Q: The target is the large ribosomal subunit protein eL31 from Dictyostelium discoideum.

Target sequence: MSSSEAVTREYTINLHKRLYGTTFKDRAPKAVKQVKLFAQKIMGTKDVRIDNKLNKFLWSQGIKNVPHRVRVTLSRKRNEDENATEKLYTVASLVIVKSFKGLQTKKVADN

Starting nanobody sequence: EVQLVESGGGLVQAGGSLRLSCAASGFDFEIYRYGWYRQAPGKQRVVVASIYAFGAKSYPDSVKGRFTISRDNAKNTVYLQMNSLKPEDTAVYYCAKRDIDVDESDHWGQGTQVTVSS

The two are predicted to dock like this:
Amino acid sequence: MSSSEAVTREYTINLHKRLYGTTFKDRAPKAVKQVKLFAQKIMGTKDVRIDNKLNKFLWSQGIKNVPHRVRVTLSRKRNEDENATEKLYTVASLVIVKSFKGLQTKKVADN
Amino acid sequence: EVQLVESGGGLVQAGGSLRLSCAASGFDFEIYRYGWYRQAPGKQRVVVASIYAFGAKSYPDSVKGRFTISRDNAKNTVYLQMNSLKPEDTAVYYCAKRDIDVDESDHWGQGTQVTVSS
């Protein structure tokens, strides 16, 4: 595990590509699952928690119609529960943006 | 300026090994996902290894168990260890700063030739 366990990064997720080939209704819950899978791979944690605002955003256009892109903050934190099987977890939070043009992965200052 | 420079290619006999290196400069190396891709003559460029910022790795079945991707954040370098090489592994190998799930620009190296003789 890295020496800096608590990290925060900001990403734009291409939900259109992640949902490509899914043919049915229930796209909003599938989008939530895809955000979790993305965060698990990116931050290296199995335990991913979706913030309420991000969840509402993914559902904001109804169950069948999901935004093509979402900007998120992924914050990896130490699990305070000594009995937890996972030492780290990640919180995915919504970043509201006017445009996705030119946005890149970036560090967010938090130490 | 974003730069990726591959090295370590060459001629090797079947069953042999090579290690490719990809030196990166001009950006914050540690926060990105990297991959090794290859392109044989007349074929499409395809992924052969991928590594996430915190170390998760993936490989297609064609190279799984033979190729290992790694990264060294202190040296801003991505590696590809290729073992048990076969003639069908002959290709130009490219290092890429690329994540198809993230909406941002891809960057590619110029490639290094790997030739596996039987």
């Amino acid at each position: 595990m890295s020496s800096s366990e608590a990290v925060t990064r900001e990403y734009t997720i291409n939900l259109h590509k992640r949902l490509y080939g899914t043919t049915f209704k229930d796209r909003a819950p599938k989008a939530v699952k895809q955000v979790k899978l993305f965060a698990q791979k990116i931050m290296g944690t199995k335990d991913v928690r979706i913030d309420n605002k991000l969840n509402k955003f993914l559902w904001s256009q109804g169950i069948k119609n999901v935004p093509h892109r979402v900007r998120v903050t992924l914050s990896r934190k130490r699990n305070e529960d000594e009995n937890a099987t996972e030492k780290l977890y990640t919180v995915a939070s919504l970043v509201i943006v006017k445009s996705f043009k030119g946005l890149q992965t970036k560090k967010v200052a938090d130490n | 300026e974003v730069q990726l420079v591959e090295s370590g290619g060459g001629l090797v006999q079947a069953g042999g090994s090579l290690r490719l290196s990809c030196a990166a400069s001009g950006f914050d190396f540690e926060i990105y996902r990297y991959g090794w891709y290859r392109q044989a003559p007349g074929k499409q460029r395809v992924v052969v290894a991928s590594i996430y910022a915190f170390g998760a790795k993936s490989y297609p079945d064609s190279v799984k168990g033979r190729f290992t991707i790694s990264r060294d954040n202190a040296k801003n370098t991505v590696y590809l260890q290729m073992n048990s090489l076969k003639p069908e592994d002959t290709a130009v190998y490219y290092c890429a700063k690329r994540d198809i799930d993230v909406d941002e620009s891809d960057h590619w190296g110029q490639g290094t030739q790997v030739t596996v003789s039987s």

A: Every structure and outcome discussed here is computed rather than measured.

Q: With each chain numbered sequentially, what does I100H in the binder's CDR3 do?

A: It ranks higher and becomes the working design. Ile100 only grazes the target's Lys17. In a shifted pose, His100 lies against the target's Tyr11, Phe38, Ile42 and Thr105, and hydrogen-bonds to that threonine. A flat ring with polar nitrogens plausibly suits this mix of aromatic, aliphatic and hydroxyl groups.

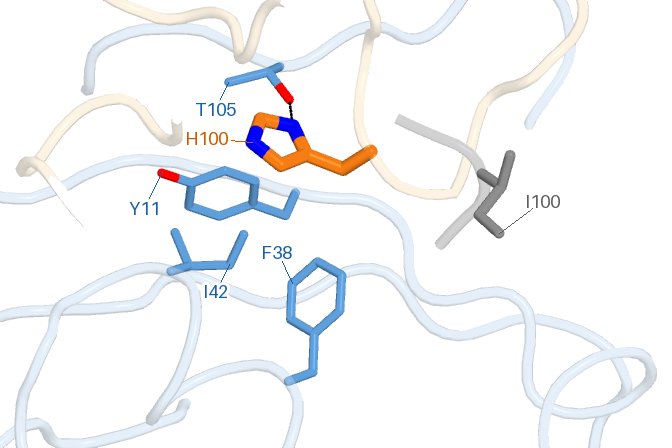
I100H, with the old binder laid onto the new pose, shows the old side chain in gray, the new in orange, and target Tyr11, Phe38, Ile42 and Thr105 in blue. Each close-up shows one of several predicted models, with close polar atoms joined by dashes; the text follows the consensus of the predictions, so the two can differ.

Q: How about A53P in CDR2?

A: It ranks about the same and is not kept. Ala53 brushes the target's Arg9, whereas proline rests on its Ile42. Binder Glu30 gains a salt bridge to target Arg9, but His100 loses its hydrogen bond, so gains and losses may cancel.

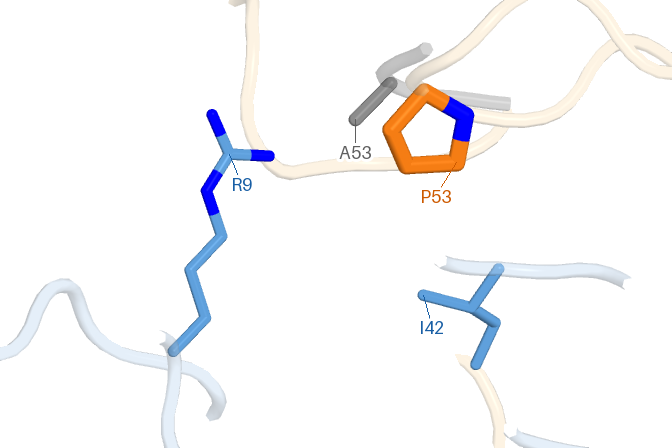
A53P is shown with target Arg9 and Ile42.

Q: What happens with H100L and V102T together in CDR3?

A: The calculation strongly disfavors the pair, and it is dropped. The edits replace the histidine ring and a valine that sits against target Thr12, and no reliable pose emerges. Leucine cannot supply histidine's side-chain hydrogen bond, which may matter, but this step does not separate the edits.

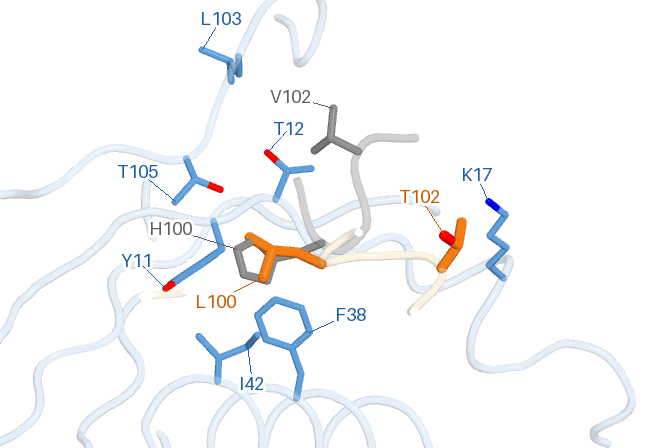
H100L and V102T appear with target residues including Tyr11, Thr12, Phe38 and Thr105.

Q: And I31L in CDR1?

A: The ranking hardly moves, so the working design stays. Like isoleucine, Leu31 lies against the target's Arg9, Thr105 and Lys107, and it also reaches Lys106. Either isomer seems able to use the hydrocarbon portions of these polar residues.

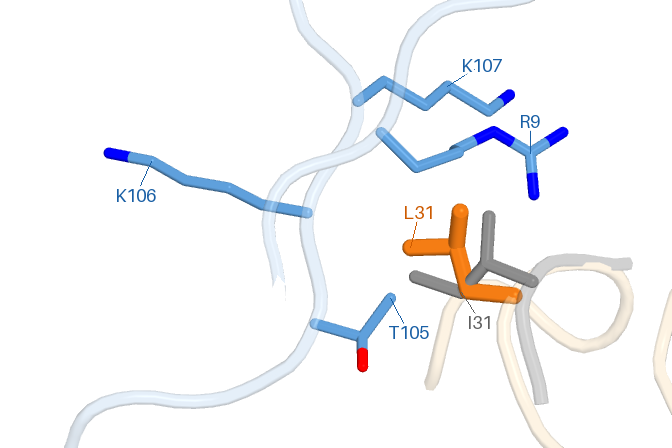
I31L is shown with target Arg9, Thr105, Lys106 and Lys107.

Q: What if I31L and A53P are combined?

A: They rank about level with the working design and are not adopted. The pose shifts, with Leu31 again reaching target Lys106 and now making a backbone hydrogen bond to target Tyr11, while Pro53 meets target Ile42. Losses elsewhere, including binder Tyr32's hydrogen bond to target Gln104, may offset this.

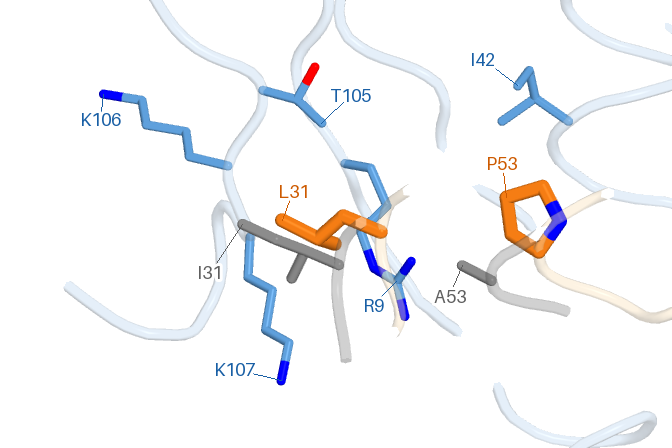
I31L and A53P appear with target Arg9, Ile42, Thr105, Lys106 and Lys107.

Q: What about D28Y, E30W and I31V in CDR1, with F54Y in CDR2?

A: This step ranks far lower and is discarded. In the working design, Asp28 and Glu30 form salt bridges with target Lys107, Ile31 lies alongside, and Phe54 contacts target Val7, Arg9 and Met43. The variant cannot be placed with confidence. Trading both acids for bulky aromatics is a plausible cause, though no edit is isolated.

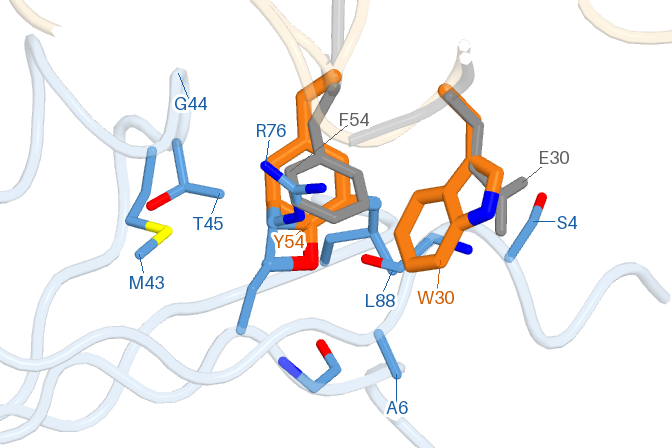
F54Y and E30W, with the old binder laid onto the new pose, appear with target residues including Ser4, Met43 and Arg76.

Q: How do A56D in CDR2 and K97Y in CDR3 fare?

A: They rank far worse, and neither is kept. Ala56 only skims target Lys41, as Lys97 does target Gln104. The variant has no dependable pose, and such faint contacts do not explain the drop.

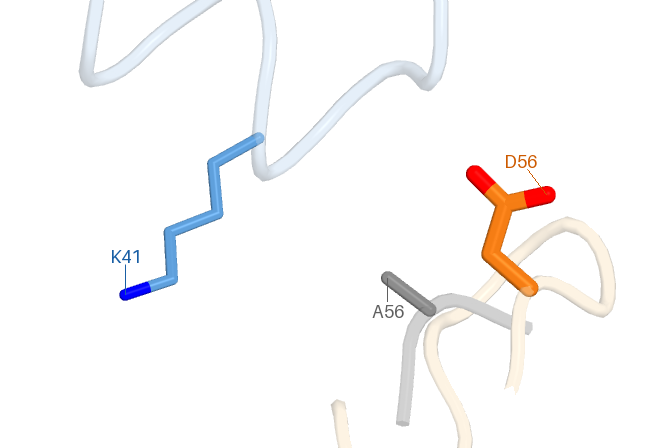
A56D is shown with target Lys41.

Q: And D99L with D103Q in CDR3?

A: The pair is heavily disfavored and set aside. Asp99 lies against the target's Gln104 and Thr105, hydrogen-bonding to the threonine's backbone and side chain, while Asp103 forms a salt bridge with target Lys17. No trustworthy pose remains, perhaps because leucine's side chain cannot hydrogen-bond and glutamine has no charge.

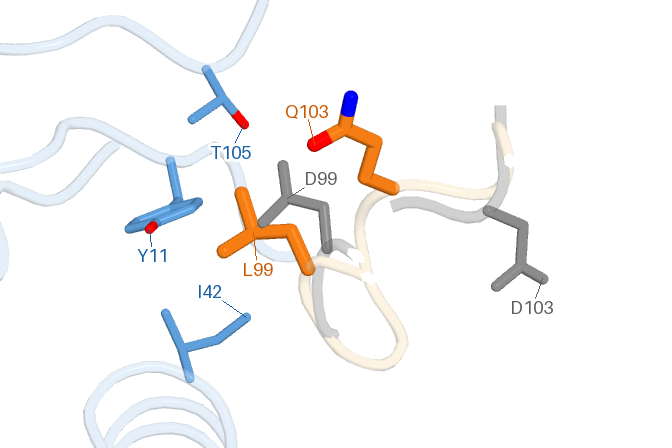
D99L and D103Q, with the old binder laid onto the new pose, appear with target Tyr11, Ile42 and Thr105.

Q: What does I31L do alongside S58D in CDR2?

A: The pair ranks slightly higher, and both join the working design. Leu31 again adds target Lys106. Ser58 has no consistent partner, but Asp58 forms a salt bridge with target Lys41, although binder Glu104 loses one with target Arg69. Since I31L alone makes little difference, the new charge pair is the likelier source of the gain.

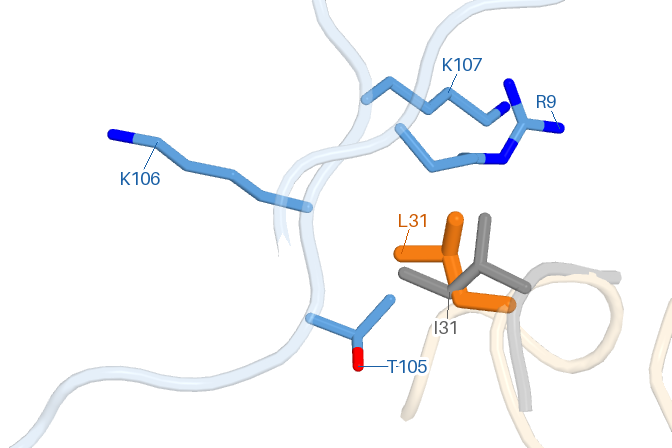
I31L appears with target Arg9, Thr105, Lys106 and Lys107.

Q: How does R98L in CDR3 compare?

A: It ranks lower, so Arg98 stays. Neither residue holds a steady contact with the target, yet the binder's Leu31 loses target Thr105, and its Tyr32 and Asp99 lose contacts with target Gln104. The effect may be indirect, through the loop's shape.

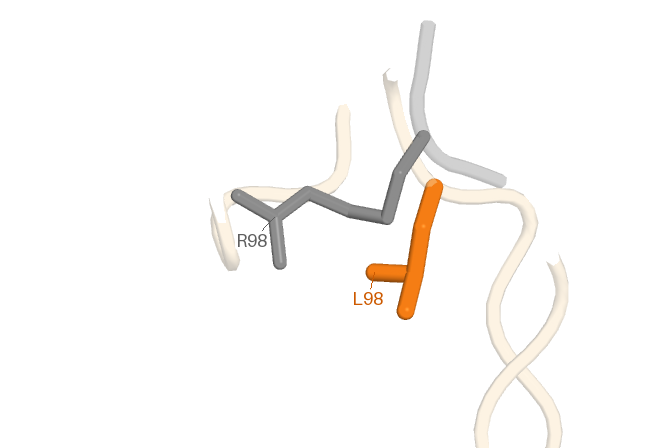
R98L is shown with no target residue near enough to draw.

Q: What about A56S and D58T in CDR2, with H100V and V102L in CDR3?

A: This set ranks far lower and is not kept. Ser56 hydrogen-bonds to the backbone of target Lys41, and Leu102 meets target Thr12 and Gln104. However, Thr58 loses the Lys41 salt bridge, and Val100 retains target Phe38 and Ile42 but gives up Tyr11 and the Thr105 hydrogen bond. These losses fit the earlier steps, though the blame cannot be divided.

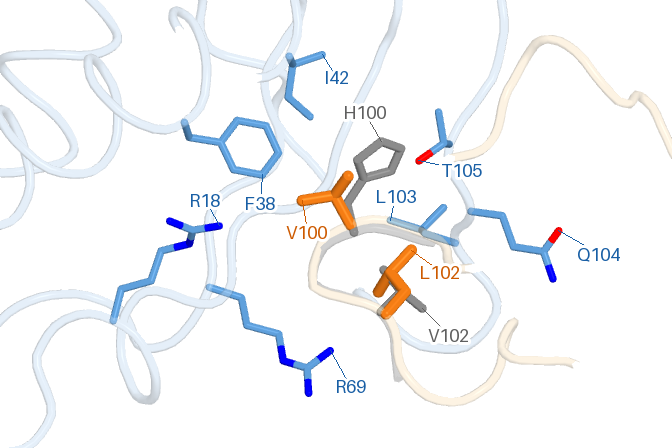
H100V and V102L appear with target residues including Phe38, Ile42 and Gln104.

Q: And R33I in CDR1 with A53P?

A: The calculation disfavors them, leaving the working design unchanged. Both positions go from no stable contact to lying against target Ile42, while binder Phe54 loses target Arg9. A53P is roughly neutral in earlier steps, so suspicion falls on R33I or the combination.

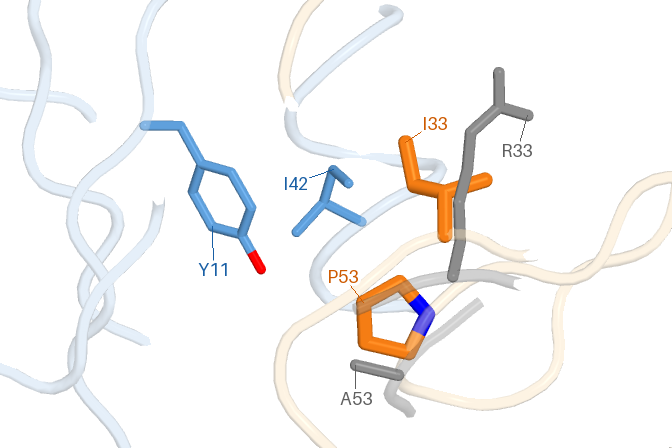
A53P and R33I are shown with target Tyr11 and Ile42.

Q: What comes of Y32S, Y52Q, D101S and S105L, spread over all three loops?

A: They rank far worse and are dropped. In the working design, Tyr32 and Ser105 engage target Gln104, and Tyr52 rests on target Lys41 and Ile42. Asp101 forms salt bridges with target Lys17 and Arg18 and hydrogen-bonds to the backbone of target Asn14. With all four replaced there is no credible pose, and any of them could contribute.

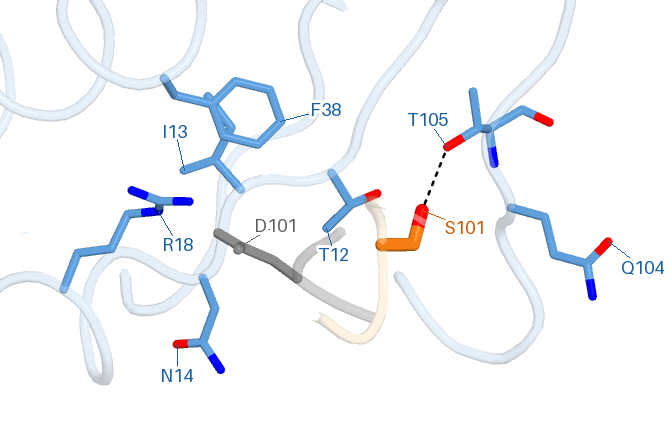
D101S appears with target residues including Ile13, Asn14, Arg18 and Phe38.

Q: What does D103Q do by itself?

A: It ranks about the same, and Asp103 stays. Here either residue only brushes target Lys17, though His100 loses its hydrogen bond to target Thr105. This points toward D99L as the trouble in the earlier pair, although the working design has since changed.

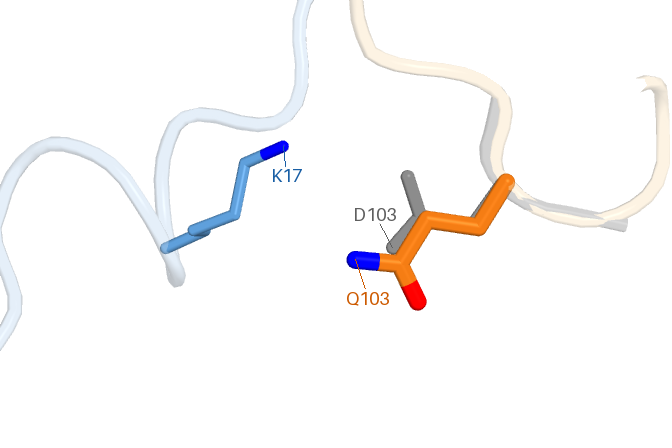
D103Q is shown with target Lys17.

Q: And Y52F in CDR2?

A: It ranks worse, so tyrosine is retained. Both rings lie against the target's Lys41 and Ile42, and the contacts do not explain the difference. The hydroxyl may simply suit a partly exposed site beside a lysine.

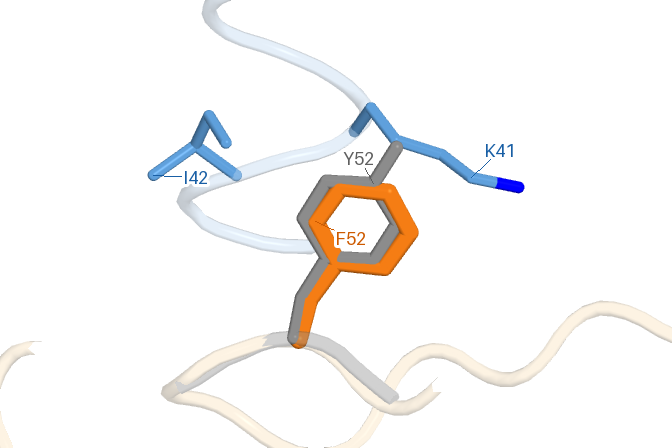
Y52F appears with target Lys41 and Ile42.

Q: How about S105T in the binder's CDR3?

A: It is disfavored and not kept. Serine sits against target Gln104, but threonine finds no lasting contact, and the binder's Tyr32 and Asp99 also lose contacts with that glutamine. The added methyl group may disturb the local fit.

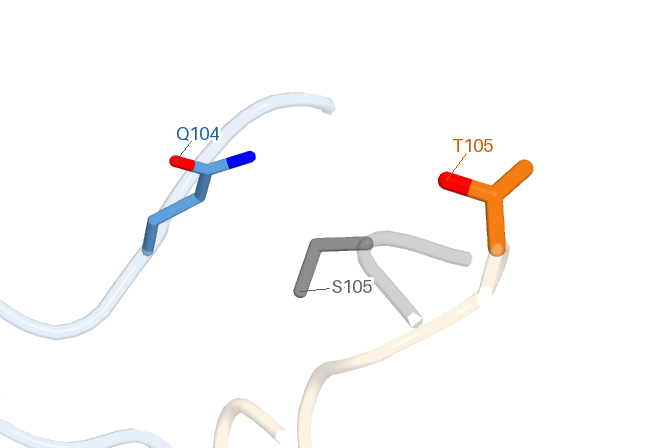
S105T is shown with target Gln104.

Q: What does D101N in CDR3 do?

A: It ranks far lower, and Asp101 remains. Asparagine preserves the contacts with target Ile13 and Asn14, including the hydrogen bond, but loses target Phe38 and the salt bridges to Lys17 and Arg18. Because the side chains are nearly the same size, the negative charge is probably what this basic patch needs.

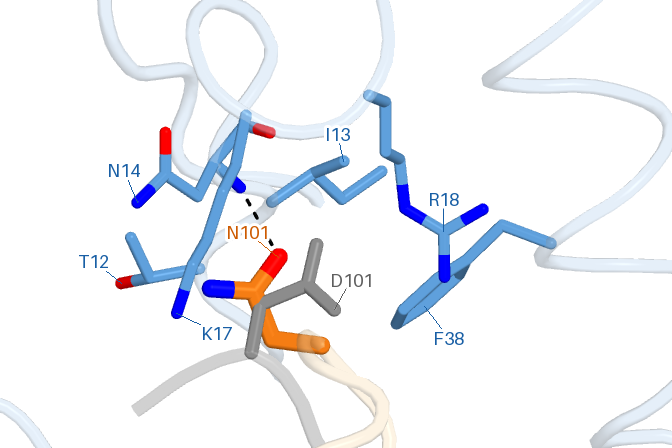
D101N appears with target residues including Asn14, Lys17, Arg18 and Phe38.

Q: What about A53P, A56I and K57T in CDR2, with V102T in CDR3?

A: The calculation slightly favors this set, and all four enter the working design. Pro53 gains target Ile42, and the larger Ile56 extends from target Lys41 to Gly44. Thr57 gives up a faint contact with that lysine. Thr102 settles against target Thr12 and Phe38, where valine only skims Thr12 and Leu103. Broader packing may outweigh the lost contacts of binder Tyr32 and Asp99 with target Gln104, but no single edit can be credited.

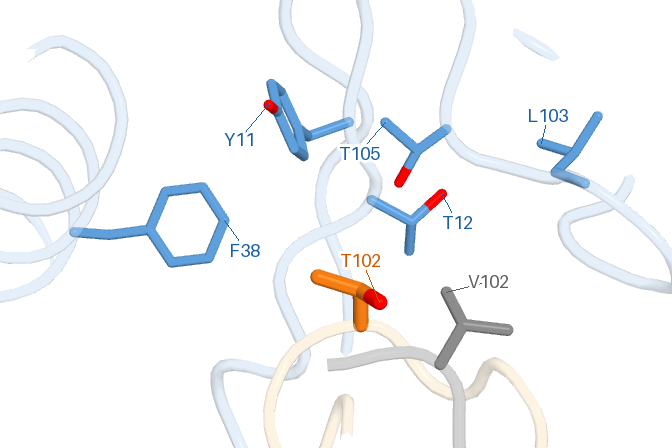
V102T is shown with target Tyr11, Thr12, Phe38, Leu103 and Thr105.

Q: And E30D in CDR1 with E104R in CDR3?

A: They rank lower and are not adopted. The shorter Asp30 keeps its salt bridge to target Lys107 but loses the one to Arg9. Arg104 still touches target Gln104 but lacks glutamate's hydrogen bonds to target Thr105. Reduced reach, the loss of an acceptor, or both could be responsible.

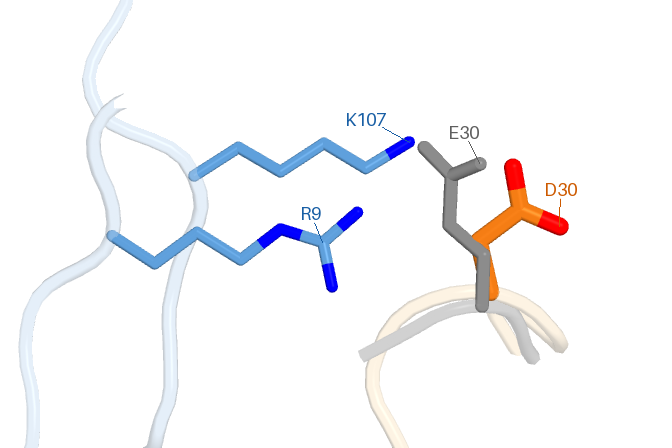
E30D appears with target Arg9 and Lys107.

Q: Which design ranks highest overall?

A: The one carrying I31L, A53P, A56I, K57T, S58D, I100H and V102T. It ranks far higher than the start, and its interface is predicted with moderate confidence.

Its sequence: EVQLVESGGGLVQAGGSLRLSCAASGFDFELYRYGWYRQAPGKQRVVVASIYPFGITDYPDSVKGRFTISRDNAKNTVYLQMNSLKPEDTAVYYCAKRDHDTDESDHWGQGTQVTVSS

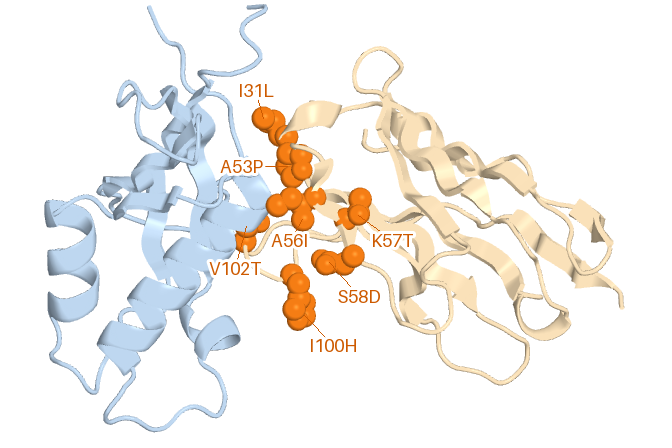
The whole final complex shows the target in pale blue and the binder in pale orange, with side chains that differ from the start as orange spheres.

Q: What does this target want from a binder?

A: The predictions favor acids facing its basic residues. The clearest case is binder Asp101 at target Arg18, joined by Asp58 at target Lys41, Asp28 at target Lys107, and Glu30 reaching both target Arg9 and Lys107. Binder Glu104 adds hydrogen bonds to target Thr105.

For packing, they favor an aliphatic residue at binder position 31, Tyr52 over target Lys41 and Ile42, and, as part of a set, Pro53, Ile56 and Thr102. Phe54 covers target Val7 and Met43. Histidine is preferred at binder position 100, though its modelled partners vary and it ends up beside target Lys17.

The predictions disfavor neutralizing Asp101, replacing several established polar contacts at once, and putting leucine in place of Arg98, despite its lack of a steady partner. Even edits as small as Y52F and S105T rank lower.